Q: The target is an unannotated protein, or possibly one domain of it, from an unclassified Lentimonas: MISRGDMERRIDLSAAMTASLSFDWKAASLEGSDVFYVEIDDDGGGSNLQTIDAADINSAWARETIDLSGFAFGADMKIRFNGEMSGNGDFVYLDNIVIE

The starting antibody Fv, numbered sequentially along each chain, is: VH: QVQLQQSGPELVRPGASVKMSCKASGYTLTDNVMHWVKQRPGQALEWIGMINPDNGEATLNQKFRGKATLNVDKSSNTAYMQLSSLTSEDSAVYYCARNGLGRSYWGQGTTLTVSS VL: DIQMTQSPASLSASVGETVTITCRASENIRNSLTWYQQKQGKSPQLLVYNAFNLHEGVPSRFSGSGSGTQFSLKINSLQPEDFGGYFCQHKDSGKLTFGGGTKLEVK

Backbone model:
Amino acid sequence: MISRGDMERRIDLSAAMTASLSFDWKAASLEGSDVFYVEIDDDGGGSNLQTIDAADINSAWARETIDLSGFAFGADMKIRFNGEMSGNGDFVYLDNIVIE
Amino acid sequence: QVQLQQSGPELVRPGASVKMSCKASGYTLTDNVMHWVKQRPGQALEWIGMINPDNGEATLNQKFRGKATLNVDKSSNTAYMQLSSLTSEDSAVYYCARNGLGRSYWGQGTTLTVSS
Amino acid sequence: DIQMTQSPASLSASVGETVTITCRASENIRNSLTWYQQKQGKSPQLLVYNAFNLHEGVPSRFSGSGSGTQFSLKINSLQPEDFGGYFCQHKDSGKLTFGGGTKLEVK
Repeated sequence: MISRGDMERRIDLSAAMTASLSFDWKAASLEGSDVFYVEIDDDGGGSNLQTIDAADINSAWARETIDLSGFAFGADMKIRFNGEMSGNGDFVYLDNIVIE
Repeated sequence: QVQLQQSGPELVRPGASVKMSCKASGYTLTDNVMHWVKQRPGQALEWIGMINPDNGEATLNQKFRGKATLNVDKSSNTAYMQLSSLTSEDSAVYYCARNGLGRSYWGQGTTLTVSS
Repeated sequence: DIQMTQSPASLSASVGETVTITCRASENIRNSLTWYQQKQGKSPQLLVYNAFNLHEGVPSRFSGSGSGTQFSLKINSLQPEDFGGYFCQHKDSGKLTFGGGTKLEVK
């Protein structure tokens, strides 16, 4: 559950030829400028993978899979889930986060 | 299998109103926001707005405020759009769409013809 | 609001050629750009989302690239079924914005 701030997961992709990020998500009451980012970062700055906002509101769990193979892989990669929600009850729920 | 089935073509006179439907099957309408899109012949798509079918809240493109009204009927799993004060500029194909995050389901479109 | 400028508006090409269609955003939109194909009289079909993710079932001759303000859809080795309309879409704060479209015609 993310409303404001971020959550990171560190991964070592240095031995990988390909990789994907998968996760289950649902959103509660996104509105206005509420936004949720999925990012990949190698300490020099992040690249955006996915943006979730009010156009994507869902009340049921959905699963996303993002191909990471276009990024340069290293030993200290980070997957970041970053929420910029402003209201009470504005959450993105995450589950079953898998990098393979 | 998710499908969005839209109501049939409409031929109406200027000044009238029309209500078109978008029936969802293969998922529960309240699971996701529904978008409505306009496309005049040979022209780009234009976003009309979206409705959160769980709470009935709609967000409209400013251009369509006072023109379009979005509603849902949870019991029939159907979204509706009403267009009012019709003019020839409202003649277009109208789509409902459930979009987002690698998923894209569009209705087949409803053709509206406004003729004098 | 963010404006999407798509080019070219029309393009003639032969089967087997490689073509590129571009969309430019008036502001940084990260990678929040989607490509659709639309055949005459049909609803849009998703090709690429998140600027670079190929939708399941779309042939590998399609690819998307770009981030920030400049984006491209590339179609390698055109097939007869590839002729038709193409457009980009961006979303921002719940609002959808569409590019002007590109009509890809057989030469």

A: All structures and outcomes here are computed predictions, untested by experiment.

Q: Does heavy Met50→Ile with light Asn31→Ile/Ser32→His give the target a stronger partner than the starting design?

A: No, a far weaker one is predicted, with no reliable pose. Light Asn31 hydrogen-bonds to target Asn48 and Leu49, which an isoleucine side chain cannot do. But heavy Met50 also packs against target Ala54 and Ala55, and light Ser32 grazes target Thr51, so no single edit can be blamed.

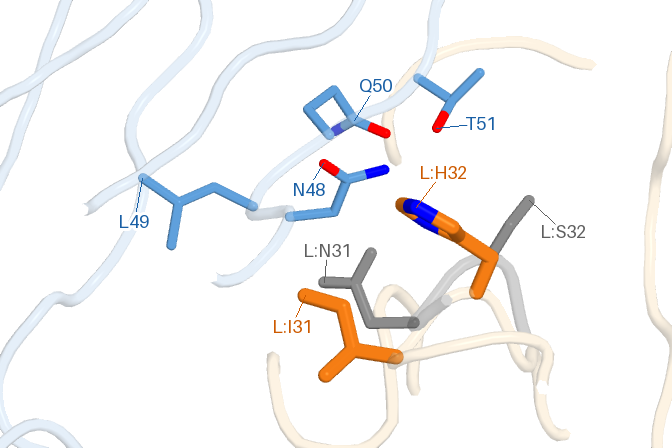
Light Asn31→Ile/Ser32→His near target Asn48, Leu49 and Thr51, with old side chains gray, new ones orange and target residues blue. Here and below, any dashes link polar atoms that lie close in one sampled model; the text goes by what most predictions agree on, which may be fewer bonds.

Q: I'm thinking about heavy Leu101→Phe. Worth it?

A: Probably not; binding is predicted to fall steeply. This CDR-H3 leucine nestles among target Trp25, Gln50, Ile52, Asp56 and Glu64. Phenylalanine yields no dependable pose, perhaps because its rigid ring is too bulky.

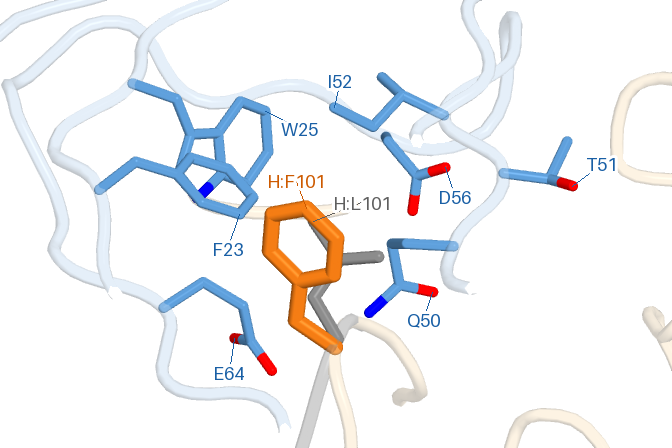
Heavy Leu101→Phe among target Trp25, Gln50, Ile52 and Glu64.

Q: Describe the change in predicted affinity from heavy Asp54→Glu with light Asp92→Tyr/Leu96→Phe.

A: Predicted affinity rises, and this becomes the running best. The longer heavy Glu54 just reaches target Ser59, light Tyr92 brushes target Asp53 as the aspartate did, and light Phe96 loses a faint contact with target Ala55. Heavy Asn99 gains a hydrogen bond to target Asp56, while heavy Val33 loses its backbone bond to target Ile57. Removing a negative charge near target Asp53 may help, but the edits cannot be separated.

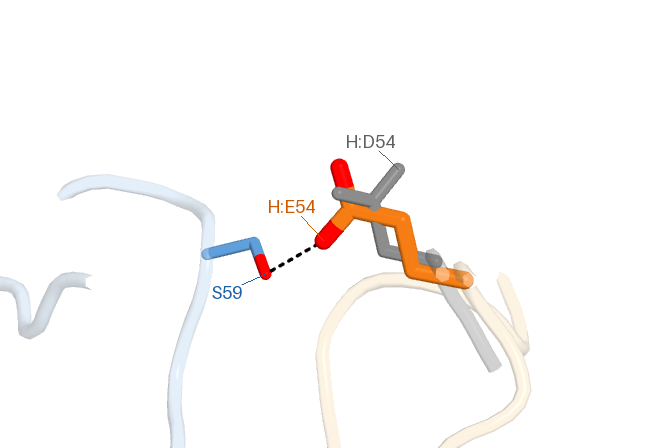
Heavy Asp54→Glu beside target Ser59.

Q: Does light Arg30→Ile make a stronger partner than the running best?

A: No, a much weaker one in the predictions, without a trustworthy pose. This CDR-L1 arginine forms a salt bridge with target Glu39, hydrogen-bonds to target Asn48 and lies against target Tyr37. Isoleucine has neither the charge nor the reach, which likely explains the loss.

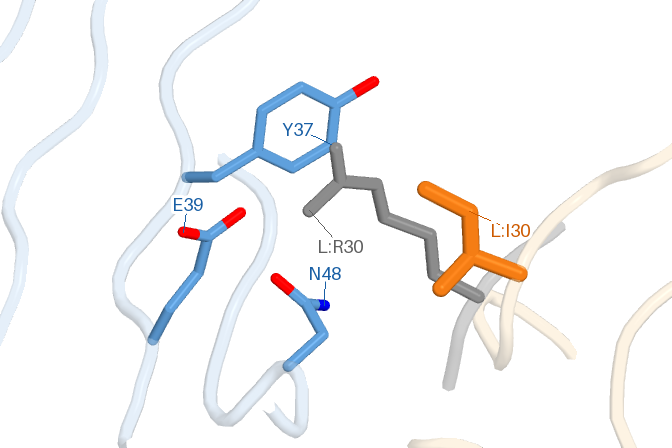
Light Arg30→Ile with target Tyr37, Glu39 and Asn48.

Q: Is heavy Leu101→Tyr worth making?

A: Probably not; a large drop in binding is predicted. No convincing pose replaces the leucine's packing and its backbone hydrogen bond to target Asp56. As with phenylalanine, a ring seems to fit poorly.

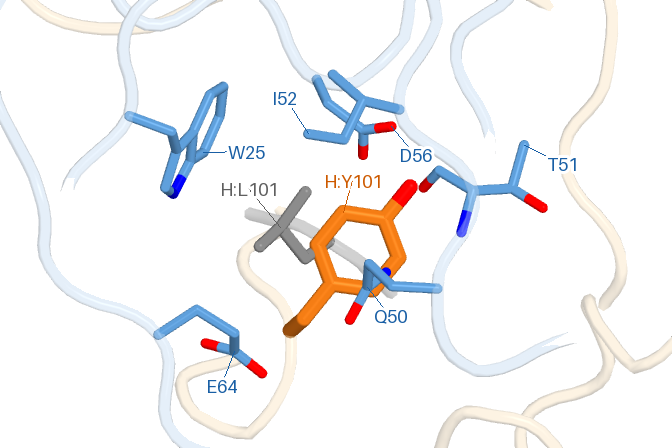
Heavy Leu101→Tyr laid onto the earlier design's pose, near target Trp25, Gln50 and Ile52.

Q: What happens to predicted affinity with light Asn53→Tyr?

A: It rises, and the edit joins the running best. The CDR-L2 asparagine has no lasting target contact, whereas tyrosine packs against target Asp67 and hydrogen-bonds to its backbone. That added reach plausibly explains the gain, although light Ser93 loses a bond to target Gly32.

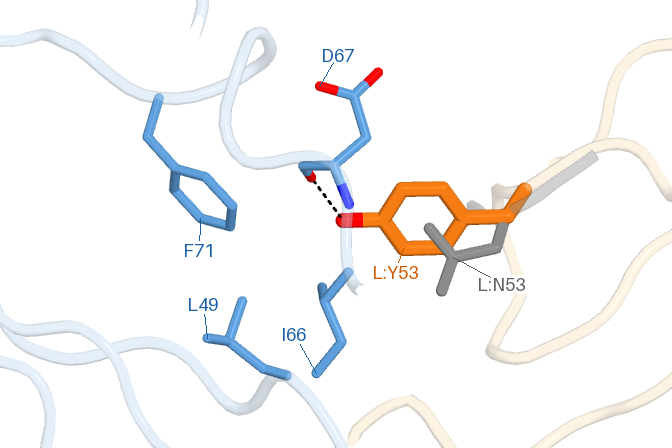
Light Asn53→Tyr near target Ile66, Asp67 and Phe71.

Q: Would heavy Asn32→Tyr/Arg103→Leu with light Tyr53→Thr give the target a stronger partner?

A: No, the modelled partner is far weaker. Heavy Tyr32 turns a glancing contact with target Asn58 into packing, but heavy Leu103 forfeits the arginine's salt bridge to target Glu64, and the short light Thr53 lets go of target Asp67. Heavy Leu101 also slips off target Ile52. Any of these losses could contribute.

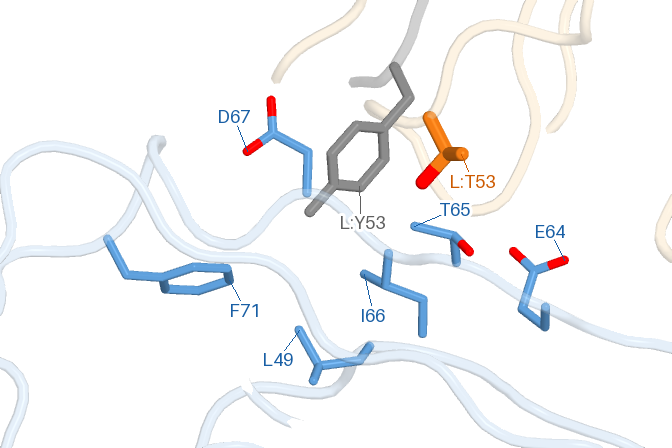
Light Tyr53→Thr near target Glu64, Thr65 and Asp67.

Q: How about heavy Val33→Leu/Leu101→Tyr with light Lys95→Trp?

A: Probably not worth it; predicted binding falls sharply and no credible pose emerges. Heavy Val33 normally packs against target Ile57, and light Lys95 only skims target Ala55. Heavy Tyr101 is very damaging alone, so little can be learned about the other two edits.

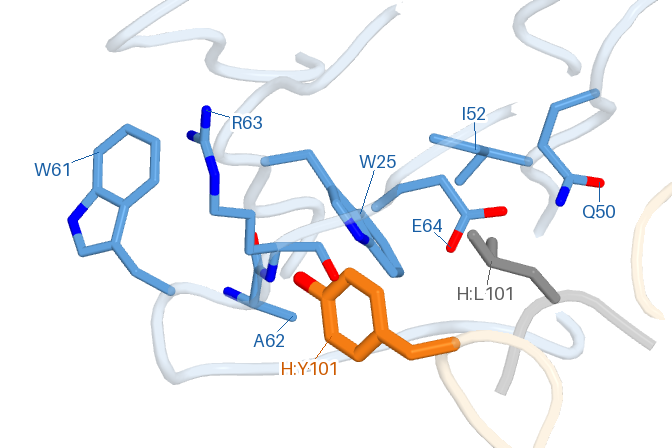
Heavy Leu101→Tyr laid onto the earlier design's pose, near target Trp25, Ile52 and Glu64.

Q: Describe the effect of light Gly94→Pro on predicted affinity.

A: Predicted affinity plunges, and the pose becomes uncertain. The glycine lies lightly against the target loop from Asp53 to Ala55. Proline restricts the backbone and removes its amide hydrogen, so it may distort CDR-L3, where light Lys91 forms a salt bridge with target Asp56.

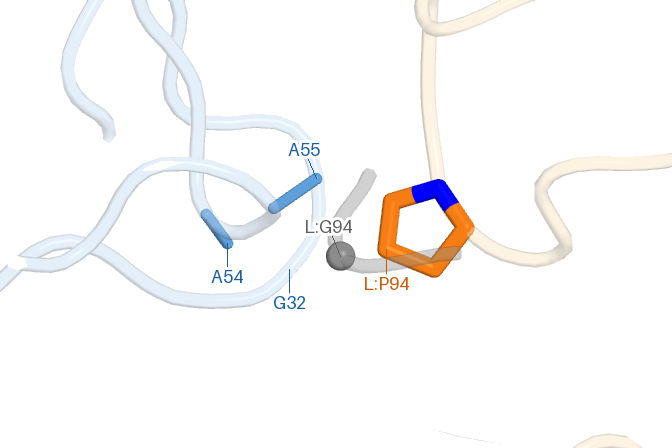
Light Gly94→Pro laid onto the earlier design's pose, near target Gly32, Ala54 and Ala55.

Q: Does heavy Gly100→Ile yield a stronger partner than the running best?

A: Yes, a stronger one is predicted, and the edit is kept. Like glycine, isoleucine only grazes target Asp56, so its own contacts don't explain the gain. Elsewhere, heavy Pro53 now packs against target Ile57, and heavy Glu54 meets target Ala28 and hydrogen-bonds to the backbone of target Ser29. Heavy Asp31, His35 and Met50 lose contacts. A stiffer CDR-H3 may shift how the heavy chain sits.

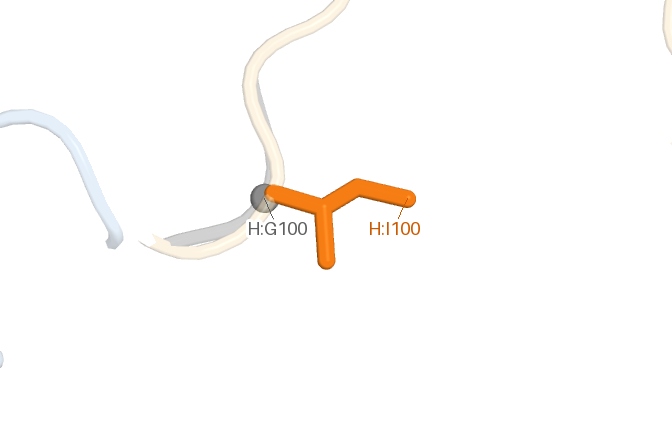
Heavy Gly100→Ile, with no target residue close enough to be drawn.

Q: I'm considering light Ser32→Ile. Worth it?

A: Not for binding; no real change is expected. Isoleucine packs against target Thr51, which serine only brushes, but light Lys91 stops packing against target Asp56. Gains and losses may cancel, and serine stays.

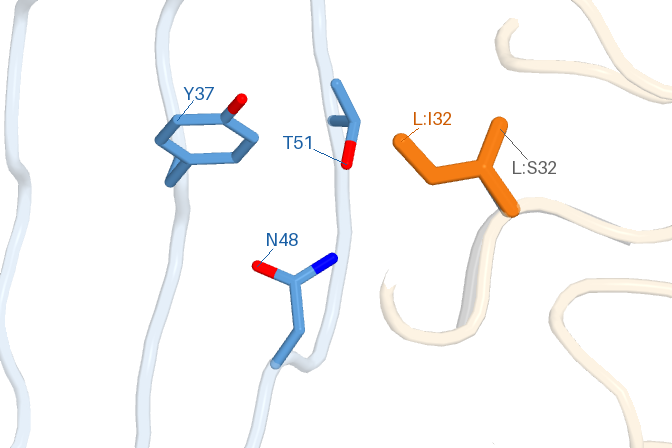
Light Ser32→Ile near target Tyr37, Asn48 and Thr51.

Q: How does predicted affinity respond to light Phe52→Asp?

A: It holds about steady, and the edit is not kept. In the starting design this phenylalanine rests on target Ile66 and Phe71, but in the running best it has no consistent contact, and neither does aspartate. There seems to be little to lose here.

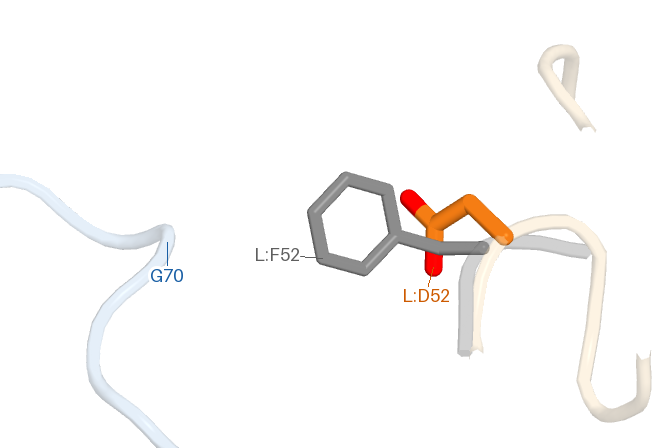
Light Phe52→Asp near target Gly70.

Q: Does the target get a stronger partner from heavy Leu101→Asp?

A: No, a weaker one is predicted. Aspartate retains the contact with target Gln50 and the backbone bond to target Asp56, but gives up packing against target Trp25 and Ile52. It also puts a negative charge beside target Glu64, probably adding repulsion.

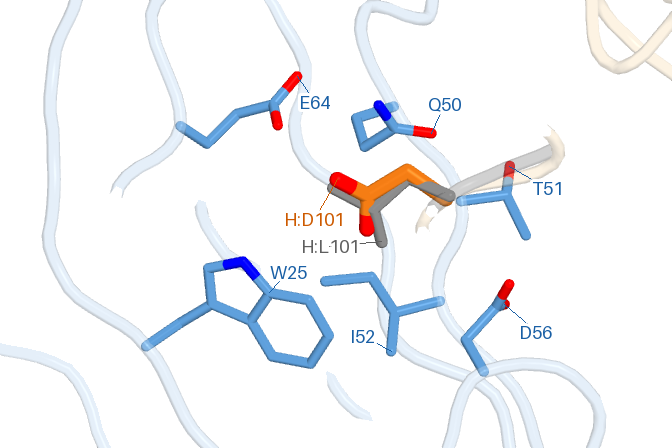
Heavy Leu101→Asp among target Trp25, Gln50, Ile52 and Glu64.

Q: And heavy Leu101→Asn, is that worthwhile?

A: Probably not; binding is predicted to fall. Uncharged asparagine hydrogen-bonds to target Glu64 and still packs against target Trp25 and Gln50, but misses target Ile52. Charge is therefore unlikely to be aspartate's only problem: polar bonds appear not to replace leucine's hydrophobic fit.

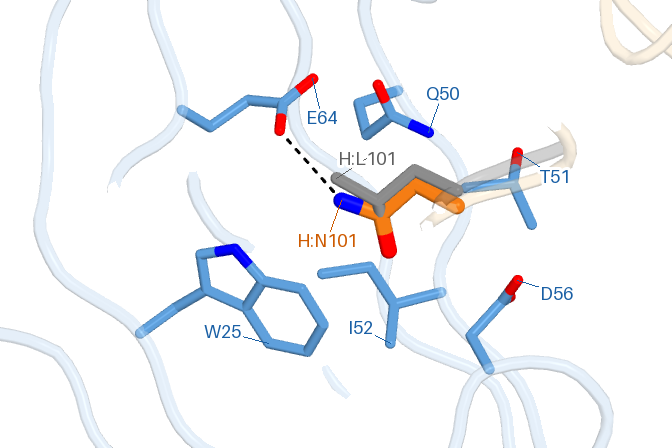
Heavy Leu101→Asn among target Trp25, Gln50, Ile52 and Glu64.

Q: Describe the change in predicted affinity from heavy Leu101→Tyr on the present running best.

A: Predicted affinity again falls a long way. This variant does have a pose, with tyrosine hydrogen-bonding to target Trp25, but it no longer packs against target Ile52 or Asp56. Heavy Pro53 and Glu54 also lose the contacts that came with heavy Ile100, suggesting that the ring displaces the heavy chain.

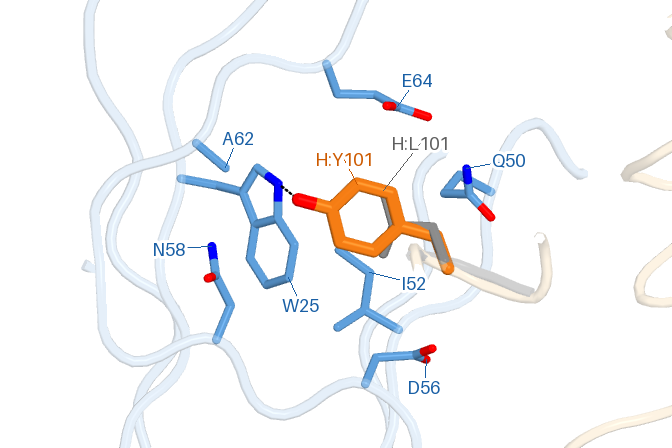
Heavy Leu101→Tyr among target Trp25, Gln50, Ile52 and Glu64.

Q: Does light Gly94→Ser make a stronger partner?

A: No, an equivalent one is predicted, so glycine stays. Serine still skims target Ala54 and Ala55. Unlike proline, a small residue that leaves the backbone flexible seems tolerated.

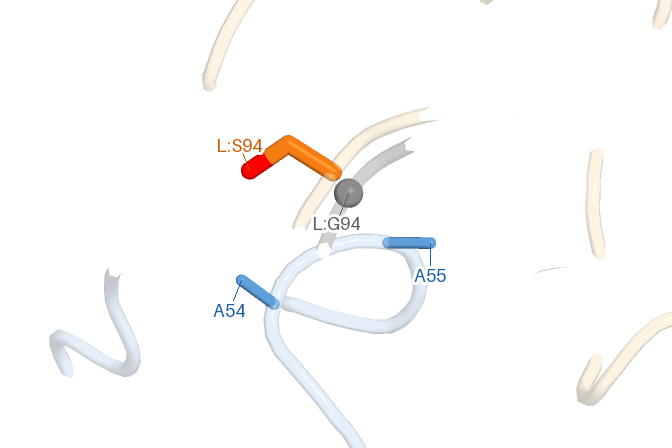
Light Gly94→Ser beside target Ala54 and Ala55.

Q: Is light Ser32→Thr worth having?

A: Not for binding; little change is expected, and it is left out. Threonine turns serine's faint contact with target Thr51 into a hydrogen bond. As with isoleucine, an extra contact here brings no evident benefit.

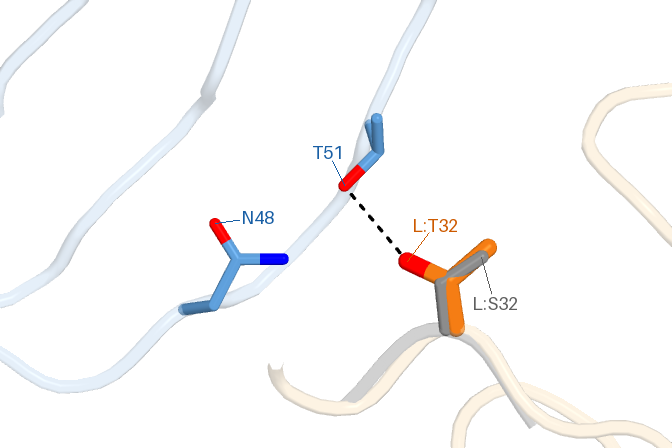
Light Ser32→Thr near target Asn48 and Thr51.

Q: Which design comes out best overall?

A: The one carrying heavy Asp54→Glu/Gly100→Ile and light Asn53→Tyr/Asp92→Tyr/Leu96→Phe. It is predicted to bind far better than the starting design, with a confidently modelled interface: VH: QVQLQQSGPELVRPGASVKMSCKASGYTLTDNVMHWVKQRPGQALEWIGMINPENGEATLNQKFRGKATLNVDKSSNTAYMQLSSLTSEDSAVYYCARNILGRSYWGQGTTLTVSS VL: DIQMTQSPASLSASVGETVTITCRASENIRNSLTWYQQKQGKSPQLLVYNAFYLHEGVPSRFSGSGSGTQFSLKINSLQPEDFGGYFCQHKYSGKFTFGGGTKLEVK

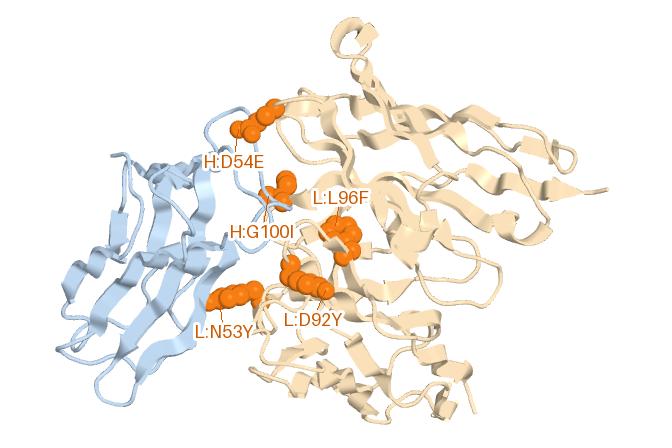
The whole final complex, with the target pale blue, the binder pale orange and side chains that differ from the start as orange spheres.

Q: What does this target want from a binder?

A: The predictions favor leucine at heavy 101, fitted among target Trp25, Gln50 and Ile52, and arginine at light 30, paired with target Glu39. Positive charges also meet the acidic surface at heavy Arg103, facing target Glu64, and light Lys91, facing target Asp53 and Asp56. Light Asn31 hydrogen-bonds to target Asn48 and Leu49. Those last three positions are not tested individually.

Tyrosine is favored at light 53, where it reaches target Asp67, and isoleucine at heavy 100, apparently for an indirect effect. Heavy Glu54 with light Tyr92 and Phe96 is supported only as a set. Light 32 and 52 tolerate the single edits tried, and light 94 accepts glycine or serine. The predictions argue against aromatic or polar side chains at heavy 101, losing the arginine at light 30, and proline at light 94.